Interviewer: The target is the Bacillota transcriptional repressor SdpR: MDYERFAKILKVMSDKSRLEIIDMLSCGELCACDILEHFDFSQPTLSHHMKQLKECGLISSYKDGTKVMYVLNDVLCKEMMSFQSDLFNASERCICHSSK

The starting design is a 93-residue minibinder: GKSEEEEVREVREEFERLENRIDRAIERGASLEDLRRLLRALQDFREELRRVARRFRENGLKAFEELREVARRAARFMFRFKKRIRRWAEENQ

Here is the predicted structure of the unmutated complex.
């Protein structure tokens, strides 16, 4: 993870609806109908949001019969949390951050 | 051992018991600390369900789709519960 990649992902996350979608998917895999239940916007609007999230790598999708399932990319999310933690922490390693 | 139908029933019943515990805690105005404990319990259940579902998929068990439906129900419920906890925390800051 570098500054350029992190910034690109943050730009995609910089949307209230996309943050809520990420939050929903952090709870488990969901289909479009599950996600739409919680929003007032149209299916084309949802498709736009999901495209943005897929293109930056935060989610993936697969077909399950007649529905498309969406999955949060846990690995990338953990990488982002680690990078963000380093950004906010002036010292990468100090005794107060070590397990005792 | 245990039949796949029995395992699915046990998983579903465990979810329903946890769902009821959470609903009752919300109704009686439980503390933020108690609600967060219940959220952790729901997270633990989801992780165990994921392990069970993986085993069912890997062994080609017929009841795998029933476990997926429980997982979708749990995901939807967990999102609503997380939103309620956040709203409670914001209102009591």
């Amino acid at each position: 993870m570098d500054y350029e990649r992190f910034a690109k992902i943050l730009k995609v996350m910089s949307d209230k609806s996309r943050l809520e979608i990420i939050d929903m998917l952090s709870c488990g895999e969901l289909c479009a109908c599950d996600i739409l239940e919680h929003f007032d916007f149209s299916q084309p609007t949802l498709s736009h949001h999901m495209k943005q999230l897929k293109e930056c790598g935060l989610i993936s999708s697969y077909k399950d019969g007649t529905k498309v399932m969406y999955v949060l990319n846990d690995v990338l999310c953990k990488e982002m949390m680690s990078f963000q933690s380093d950004l906010f922490n002036a010292s990468e390693r100090c005794i107060c951050h070590s397990s005792k | 051992g245990k039949s796949e139908e029995e395992e699915v029933r046990e998983v579903r019943e465990e979810f329903e018991r946890l769902e009821n515990r959470i609903d009752r805690a919300i109704e009686r105005g439980a503390s933020l600390e108690d609600l967060r404990r219940l959220l952790r319990a729901l997270q633990d259940f989801r992780e165990e369900l994921r392990r069970v579902a993986r085993r069912f998929r890997e062994n080609g068990l017929k009841a795998f789709e029933e476990l997926r439906e429980v997982a979708r129900r749990a995901a939807r419920f967990m999102f609503r519960f997380k939103k309620r906890i956040r709203r409670w925390a914001e209102e009591n800051q």

Where do they meet?

Designer: Mostly along the binder's third helix. It covers a target patch around Met24, Cys27 and His38, bordered by the acidic Asp23 and Asp34, and reaches strands carrying Tyr62, Asp64, Lys67 and Met69. All structures and binding effects here are computed predictions, not experimental findings.

Interviewer: The first round puts valine in place of the binder's Phe79, which rests against the target's Asp23, Met24 and His38. Is that an improvement?

Designer: Yes, a predicted improvement, and it becomes the running best. Valine touches the target's Met24, Cys27 and His38, while the binder's Arg72 switches its salt bridge from Asp34 to Asp64. The smaller side chain may let the helix settle differently.

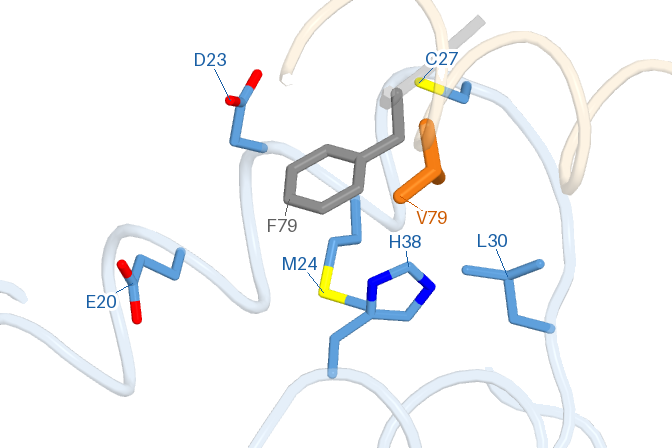
Valine (orange) in place of Phe79 (gray), with target residues including Met24, Cys27 and His38 in blue. In every panel, a dashed line is a polar contact in that particular model; the text goes by what most predictions agree on, which may be fewer bonds.

Interviewer: Next come tyrosine in place of Arg50, which pairs with the target's Asp74, and histidine in place of Glu65, which sits near its Asp64. Does the binder become less sticky?

Designer: No, it is predicted to be stickier, and both changes carry forward. Tyr50, on the second helix, grazes the target's Cys27, Gly28 and Glu29, while His65 has no lasting contact. Removing repulsion with Asp64 may help, but neither change is tested alone.

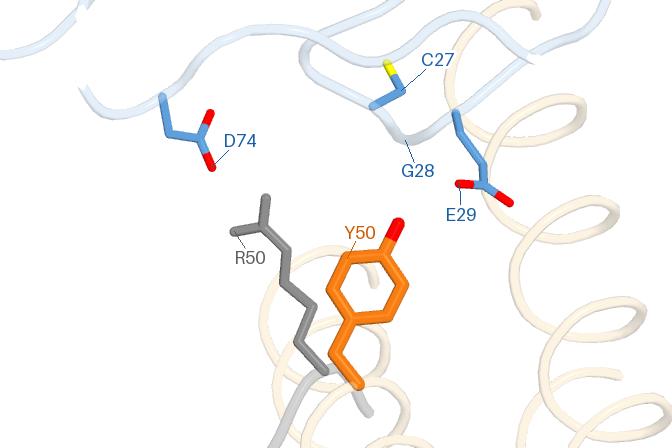
Tyrosine in place of Arg50, with the target's Cys27, Gly28, Glu29 and Asp74.

Interviewer: Now arginine returns in place of that lightly touching Tyr50, with phenylalanine in place of Arg76, which forms a salt bridge with the target's Asp34. Does it bind better?

Designer: No, it is predicted to bind far worse, with no reliable placement on the target. Since earlier designs tolerate Arg50, the likelier cause is losing the charge pair with Asp34.

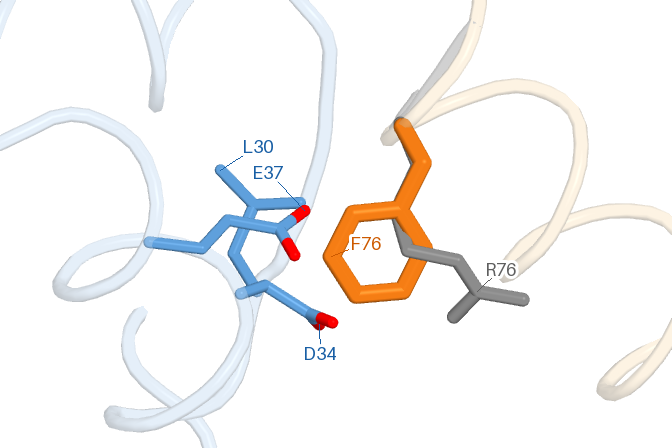
Phenylalanine in place of Arg76, overlaid on the earlier pose beside the target's Leu30, Asp34 and Glu37.

Interviewer: Take leucine in place of Ala75 and phenylalanine in place of Lys82. The alanine nestles against the target's Cys27 and Gly28; the lysine pairs with its Asp23, hydrogen-bonds to Ser26 and touches Cys27. How does affinity compare?

Designer: Predicted affinity falls far short of the running best, and the binding arrangement is uncertain. Leucine may crowd a tight spot, and phenylalanine cannot replace lysine's polar bonds.

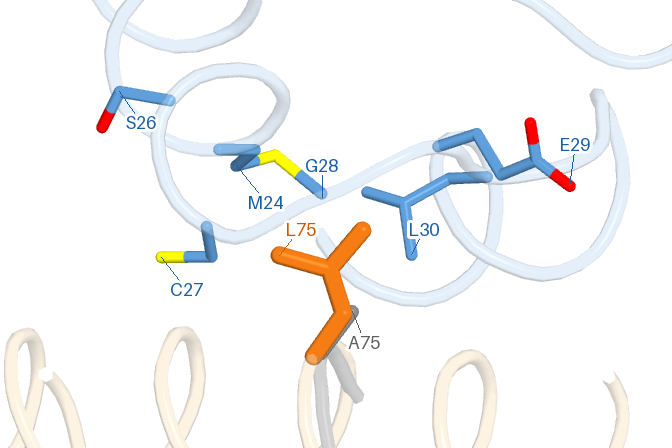
Leucine in place of Ala75, overlaid on the earlier pose near the target's Cys27, Gly28 and Leu30.

Interviewer: Is asparagine in place of Lys82, alone, an improvement at that Asp23 and Ser26 contact?

Designer: No, it's a large predicted step backward, without a dependable docking position. Asparagine is polar but short and neutral, which suggests that reach and positive charge matter here.

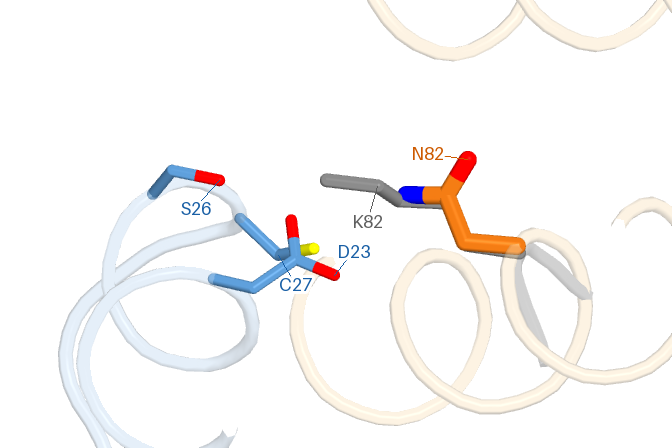
Asparagine in place of Lys82, overlaid on the earlier pose with the target's Asp23, Ser26 and Cys27.

Interviewer: What about phenylalanine in place of Arg68 and glutamate in place of Arg72? Both arginines pair with the target's Asp64, and Arg72 also contacts its Glu29, Tyr62 and Met69. Is the binder less sticky?

Designer: Yes, far less sticky in the prediction. Phe68 finds no stable partner. Glu72 pairs with the target's Lys67 but lies near Asp64, so repulsion probably adds to the cost of the lost salt bridges.

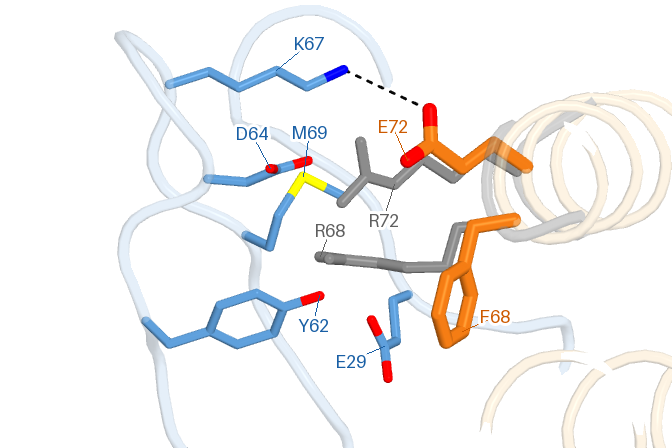
Phenylalanine in place of Arg68 and glutamate in place of Arg72, near the target's Asp64, Lys67 and Met69.

Interviewer: Does tyrosine in place of Arg68, that partner of the target's Asp64, make it bind better?

Designer: No, modelled binding is worse. Tyrosine holds no steady contact, and the binder's Arg72 loses the target's Glu29. New backbone hydrogen bonds from the binder's Tyr50 and Lys82 apparently don't make up for the missing charge pairs.

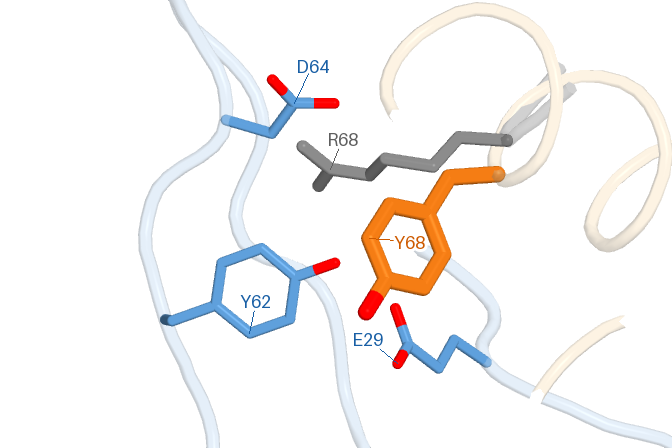
Tyrosine in place of Arg68, with the target's Glu29, Tyr62 and Asp64.

Interviewer: Consider serine in place of Arg68 and glutamine in place of Arg86. Those arginines pair with the target's Asp64 and Asp23, respectively. How does this compare?

Designer: It falls short of the running best in predicted affinity. Neither replacement engages the target, although the binder's Lys83 now touches its partner's His38. Either lost salt bridge could contribute.

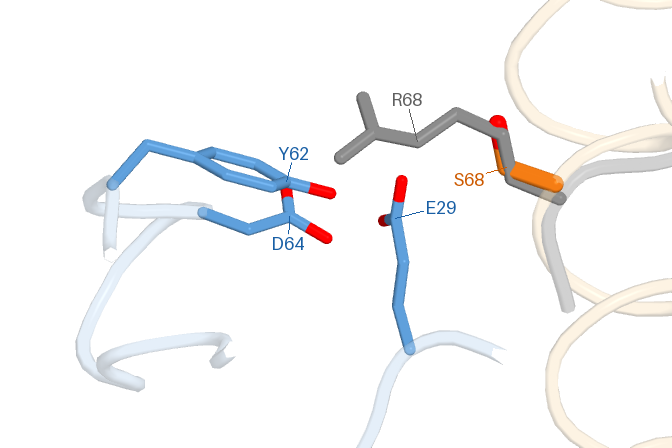
Serine in place of Arg68, with the target's Glu29, Tyr62 and Asp64.

Interviewer: Then histidine in place of Tyr50, which brushes the target around Gly28, and lysine in place of Arg68, opposite its Asp64. An improvement?

Designer: No, a predicted step backward. Lys68 keeps the salt bridge and hydrogen-bonds to the target's Tyr62, but His50 makes no lasting contact. The binder's Arg72 also trades Glu29 and Tyr62 for Asp34. These contacts don't clearly explain the decline.

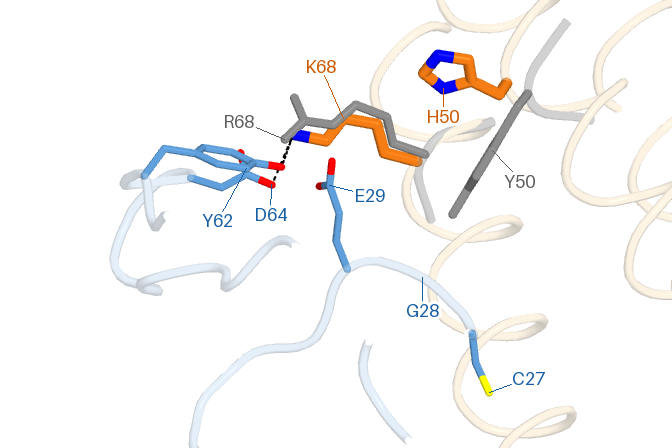
Histidine in place of Tyr50 and lysine in place of Arg68, near the target's Glu29, Tyr62 and Asp64.

Interviewer: Suppose we have glutamate in place of Arg72, which bridges the target's Glu29 and Asp64, and histidine in place of Arg86, which pairs with its Asp23. Less sticky?

Designer: Yes, it is expected to be much less sticky. Glu72 again sits by the target's Lys67 and Asp64, and His86 lets go of Asp23. Stripping positive charge from this acidic contact surface is the likely problem.

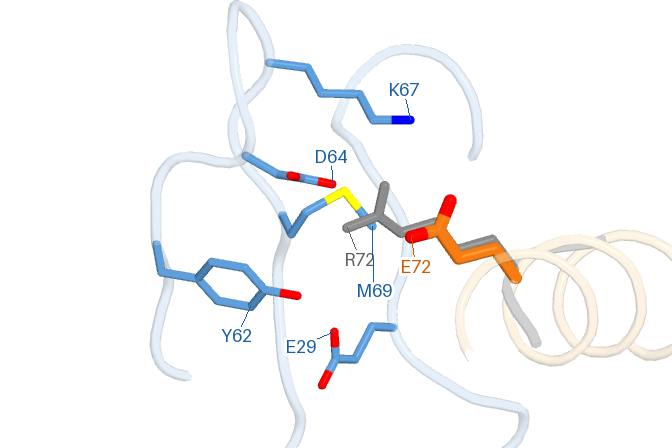
Glutamate in place of Arg72, near the target's Glu29, Asp64 and Lys67.

Interviewer: Now valine in place of Arg68 and arginine in place of Lys82, the partners of the target's Asp64 and Asp23. Does binding go up?

Designer: No, computed binding is far worse. Val68 loses Asp64, and the binder's Ala75 slips off the target's Cys27, yet Arg82 keeps all of lysine's contacts. Its bulk might shift the helix, but the contacts don't explain so large a drop.

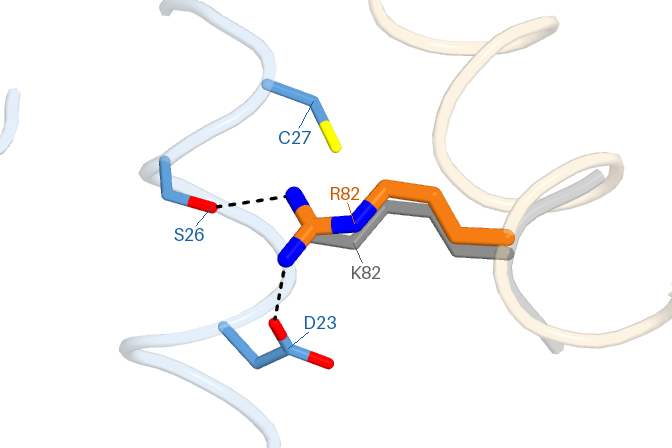
Arginine in place of Lys82, with the target's Asp23, Ser26 and Cys27.

Interviewer: How does affinity compare with leucine in place of Val79, which lies against the target's Met24, Cys27 and His38?

Designer: It is predicted to fall far below the running best, with no trustworthy pose. Size alone can't explain that, because the larger phenylalanine docks in the starting design. Leucine's branching may fit poorly.

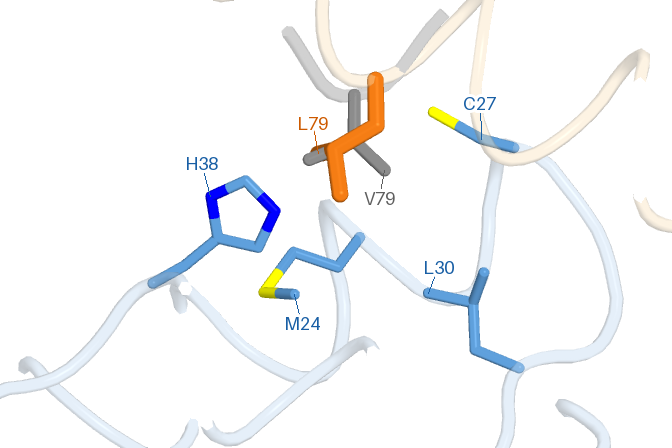
Leucine in place of Val79, with the target's Met24, Cys27, Leu30 and His38.

Interviewer: Is it an improvement to put leucine in place of both Tyr50, which skims the target's Glu29, and Lys82, which bonds to its Asp23 and Ser26?

Designer: No, it's a big step backward in the model, and the binder's position is unresolved. Leucine can make neither of lysine's bonds, which fits the asparagine result, though losing Tyr50 may also matter.

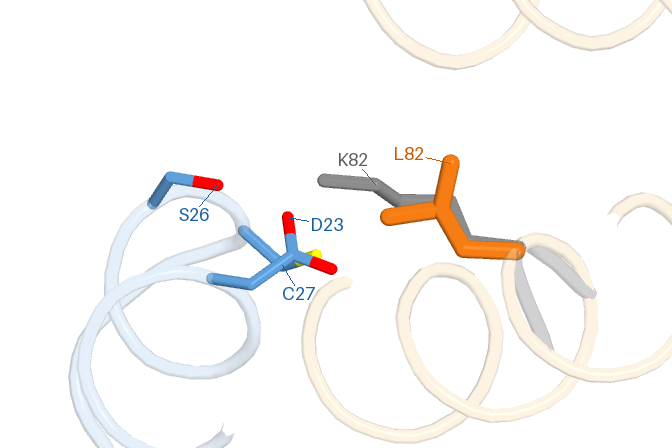
Leucine in place of Lys82, overlaid on the earlier pose with the target's Asp23, Ser26 and Cys27.

Interviewer: With asparagine in place of Arg68 and tyrosine in place of Lys82, again opposite the target's Asp64 and Asp23, does stickiness drop?

Designer: Yes, predicted stickiness drops sharply, and no convincing complex emerges. Both changes remove a positive charge that faces an aspartate, so both may contribute.

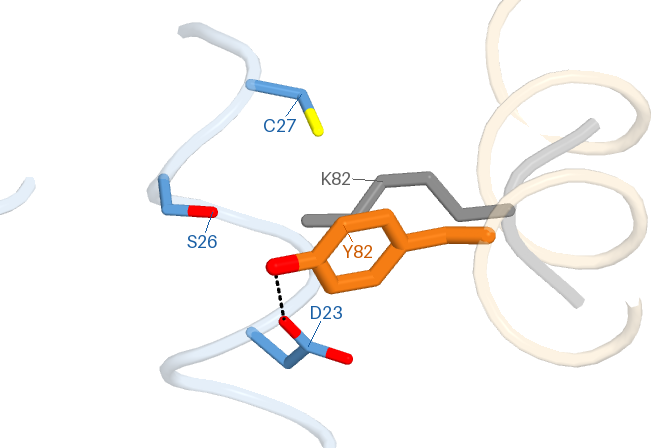
Tyrosine in place of Lys82, with the target's Asp23, Ser26 and Cys27.

Interviewer: Next, isoleucine in place of Arg68, paired with the target's Asp64, and tyrosine in place of Val79, on its Met24, Cys27 and His38. Does it bind better?

Designer: Yes, predicted binding goes up, making this the running best. Ile68 rests on the target's Met69, and Tyr79 adds Asp23 to valine's contacts. The binder's His65 and Tyr50 hydrogen-bond to the target's Asp64 and Glu29 backbone, respectively, while Arg72 leaves Glu29, Tyr62 and Asp64. Fuller packing may outweigh the lost salt bridges, but neither change earns the credit alone.

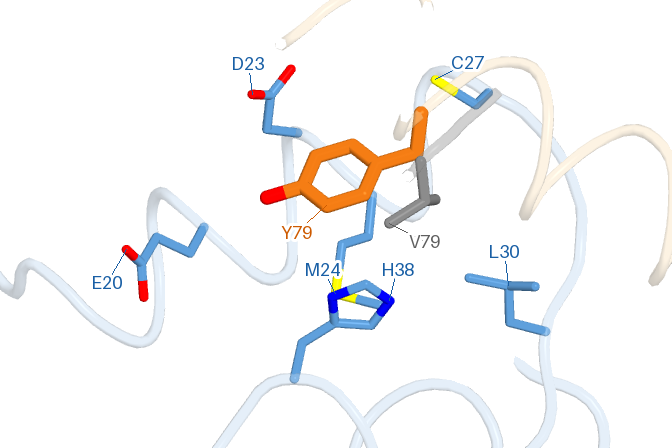
Tyrosine in place of Val79, near the target's Asp23, Met24, Cys27 and His38.

Interviewer: Take glycine in place of Arg72, which now pairs with the target's Asp34 and touches its Lys67 and Met69, plus glutamine in place of Arg86, Asp23's partner. How does that compare?

Designer: Its modelled affinity falls far short of the running best. Gly72 only grazes the target's Glu29 and Leu30, Gln86 has no steady partner, and the binder's Glu69 loses Lys67. Lost salt bridges probably matter, and glycine may loosen the helix.

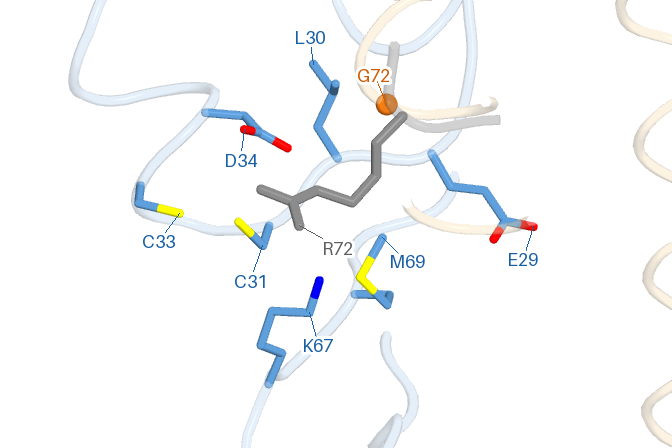
Glycine in place of Arg72, with the target's Glu29, Leu30, Asp34, Lys67 and Met69.

Interviewer: What about glutamine in place of Glu69, which pairs with the target's Lys67, and arginine in place of Tyr79, which covers its Met24 patch? An improvement?

Designer: No, a large predicted step backward, with no reliable bound arrangement. Glutamine gives up a charge pair, and arginine may suit that largely nonpolar patch poorly.

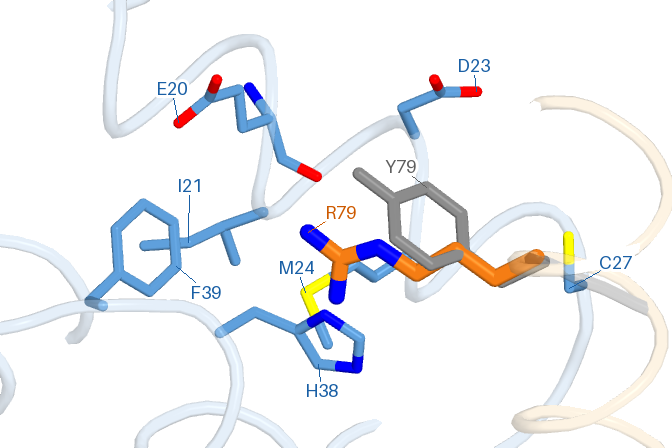
Arginine in place of Tyr79, overlaid on the earlier pose near the target's Asp23, Met24, Cys27 and His38.

Interviewer: Which design comes out best overall?

Designer: The one from round fifteen, carrying Tyr50, His65, Ile68 and Tyr79. It has a confidently modelled interface and is predicted to bind far better than the start: GKSEEEEVREVREEFERLENRIDRAIERGASLEDLRRLLRALQDFREELYRVARRFRENGLKAFHELIEVARRAARFMYRFKKRIRRWAEENQ

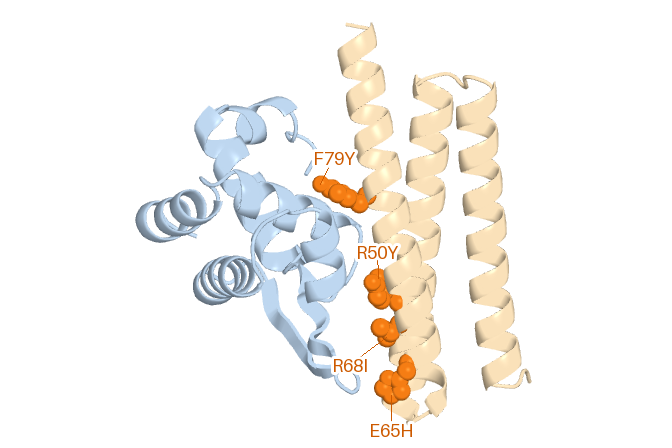
The final complex, with the target pale blue, the binder pale orange and side chains that differ from the start as orange spheres.

Interviewer: So what does this target want from a binder?

Designer: The predictions favor a helix with close packing in the middle and positive charges around it. On the binder, that means Lys82 and Arg86 facing the target's Asp23, and Arg72 and Arg76 facing its Asp34. Between them, a small Ala75 fits against the target's Gly28 and Leu30, and tyrosine or valine at 79 covers its Met24 and His38. The binder's Met78 and Arg46 also touch the target's Cys27, though neither is varied.

At the edges, they favor binder Tyr50 by the target's Glu29, His65 by its Asp64 and Glu69 by its Lys67. Position 68 suits arginine reaching Asp64, or isoleucine against Met69 when accompanied by Tyr79. They disfavor replacing Lys82 or putting leucine at 79. From paired changes only, they also argue against glutamate or glycine at 72, bulk at 75, arginine at 79 and losing the charge at 76 or 86.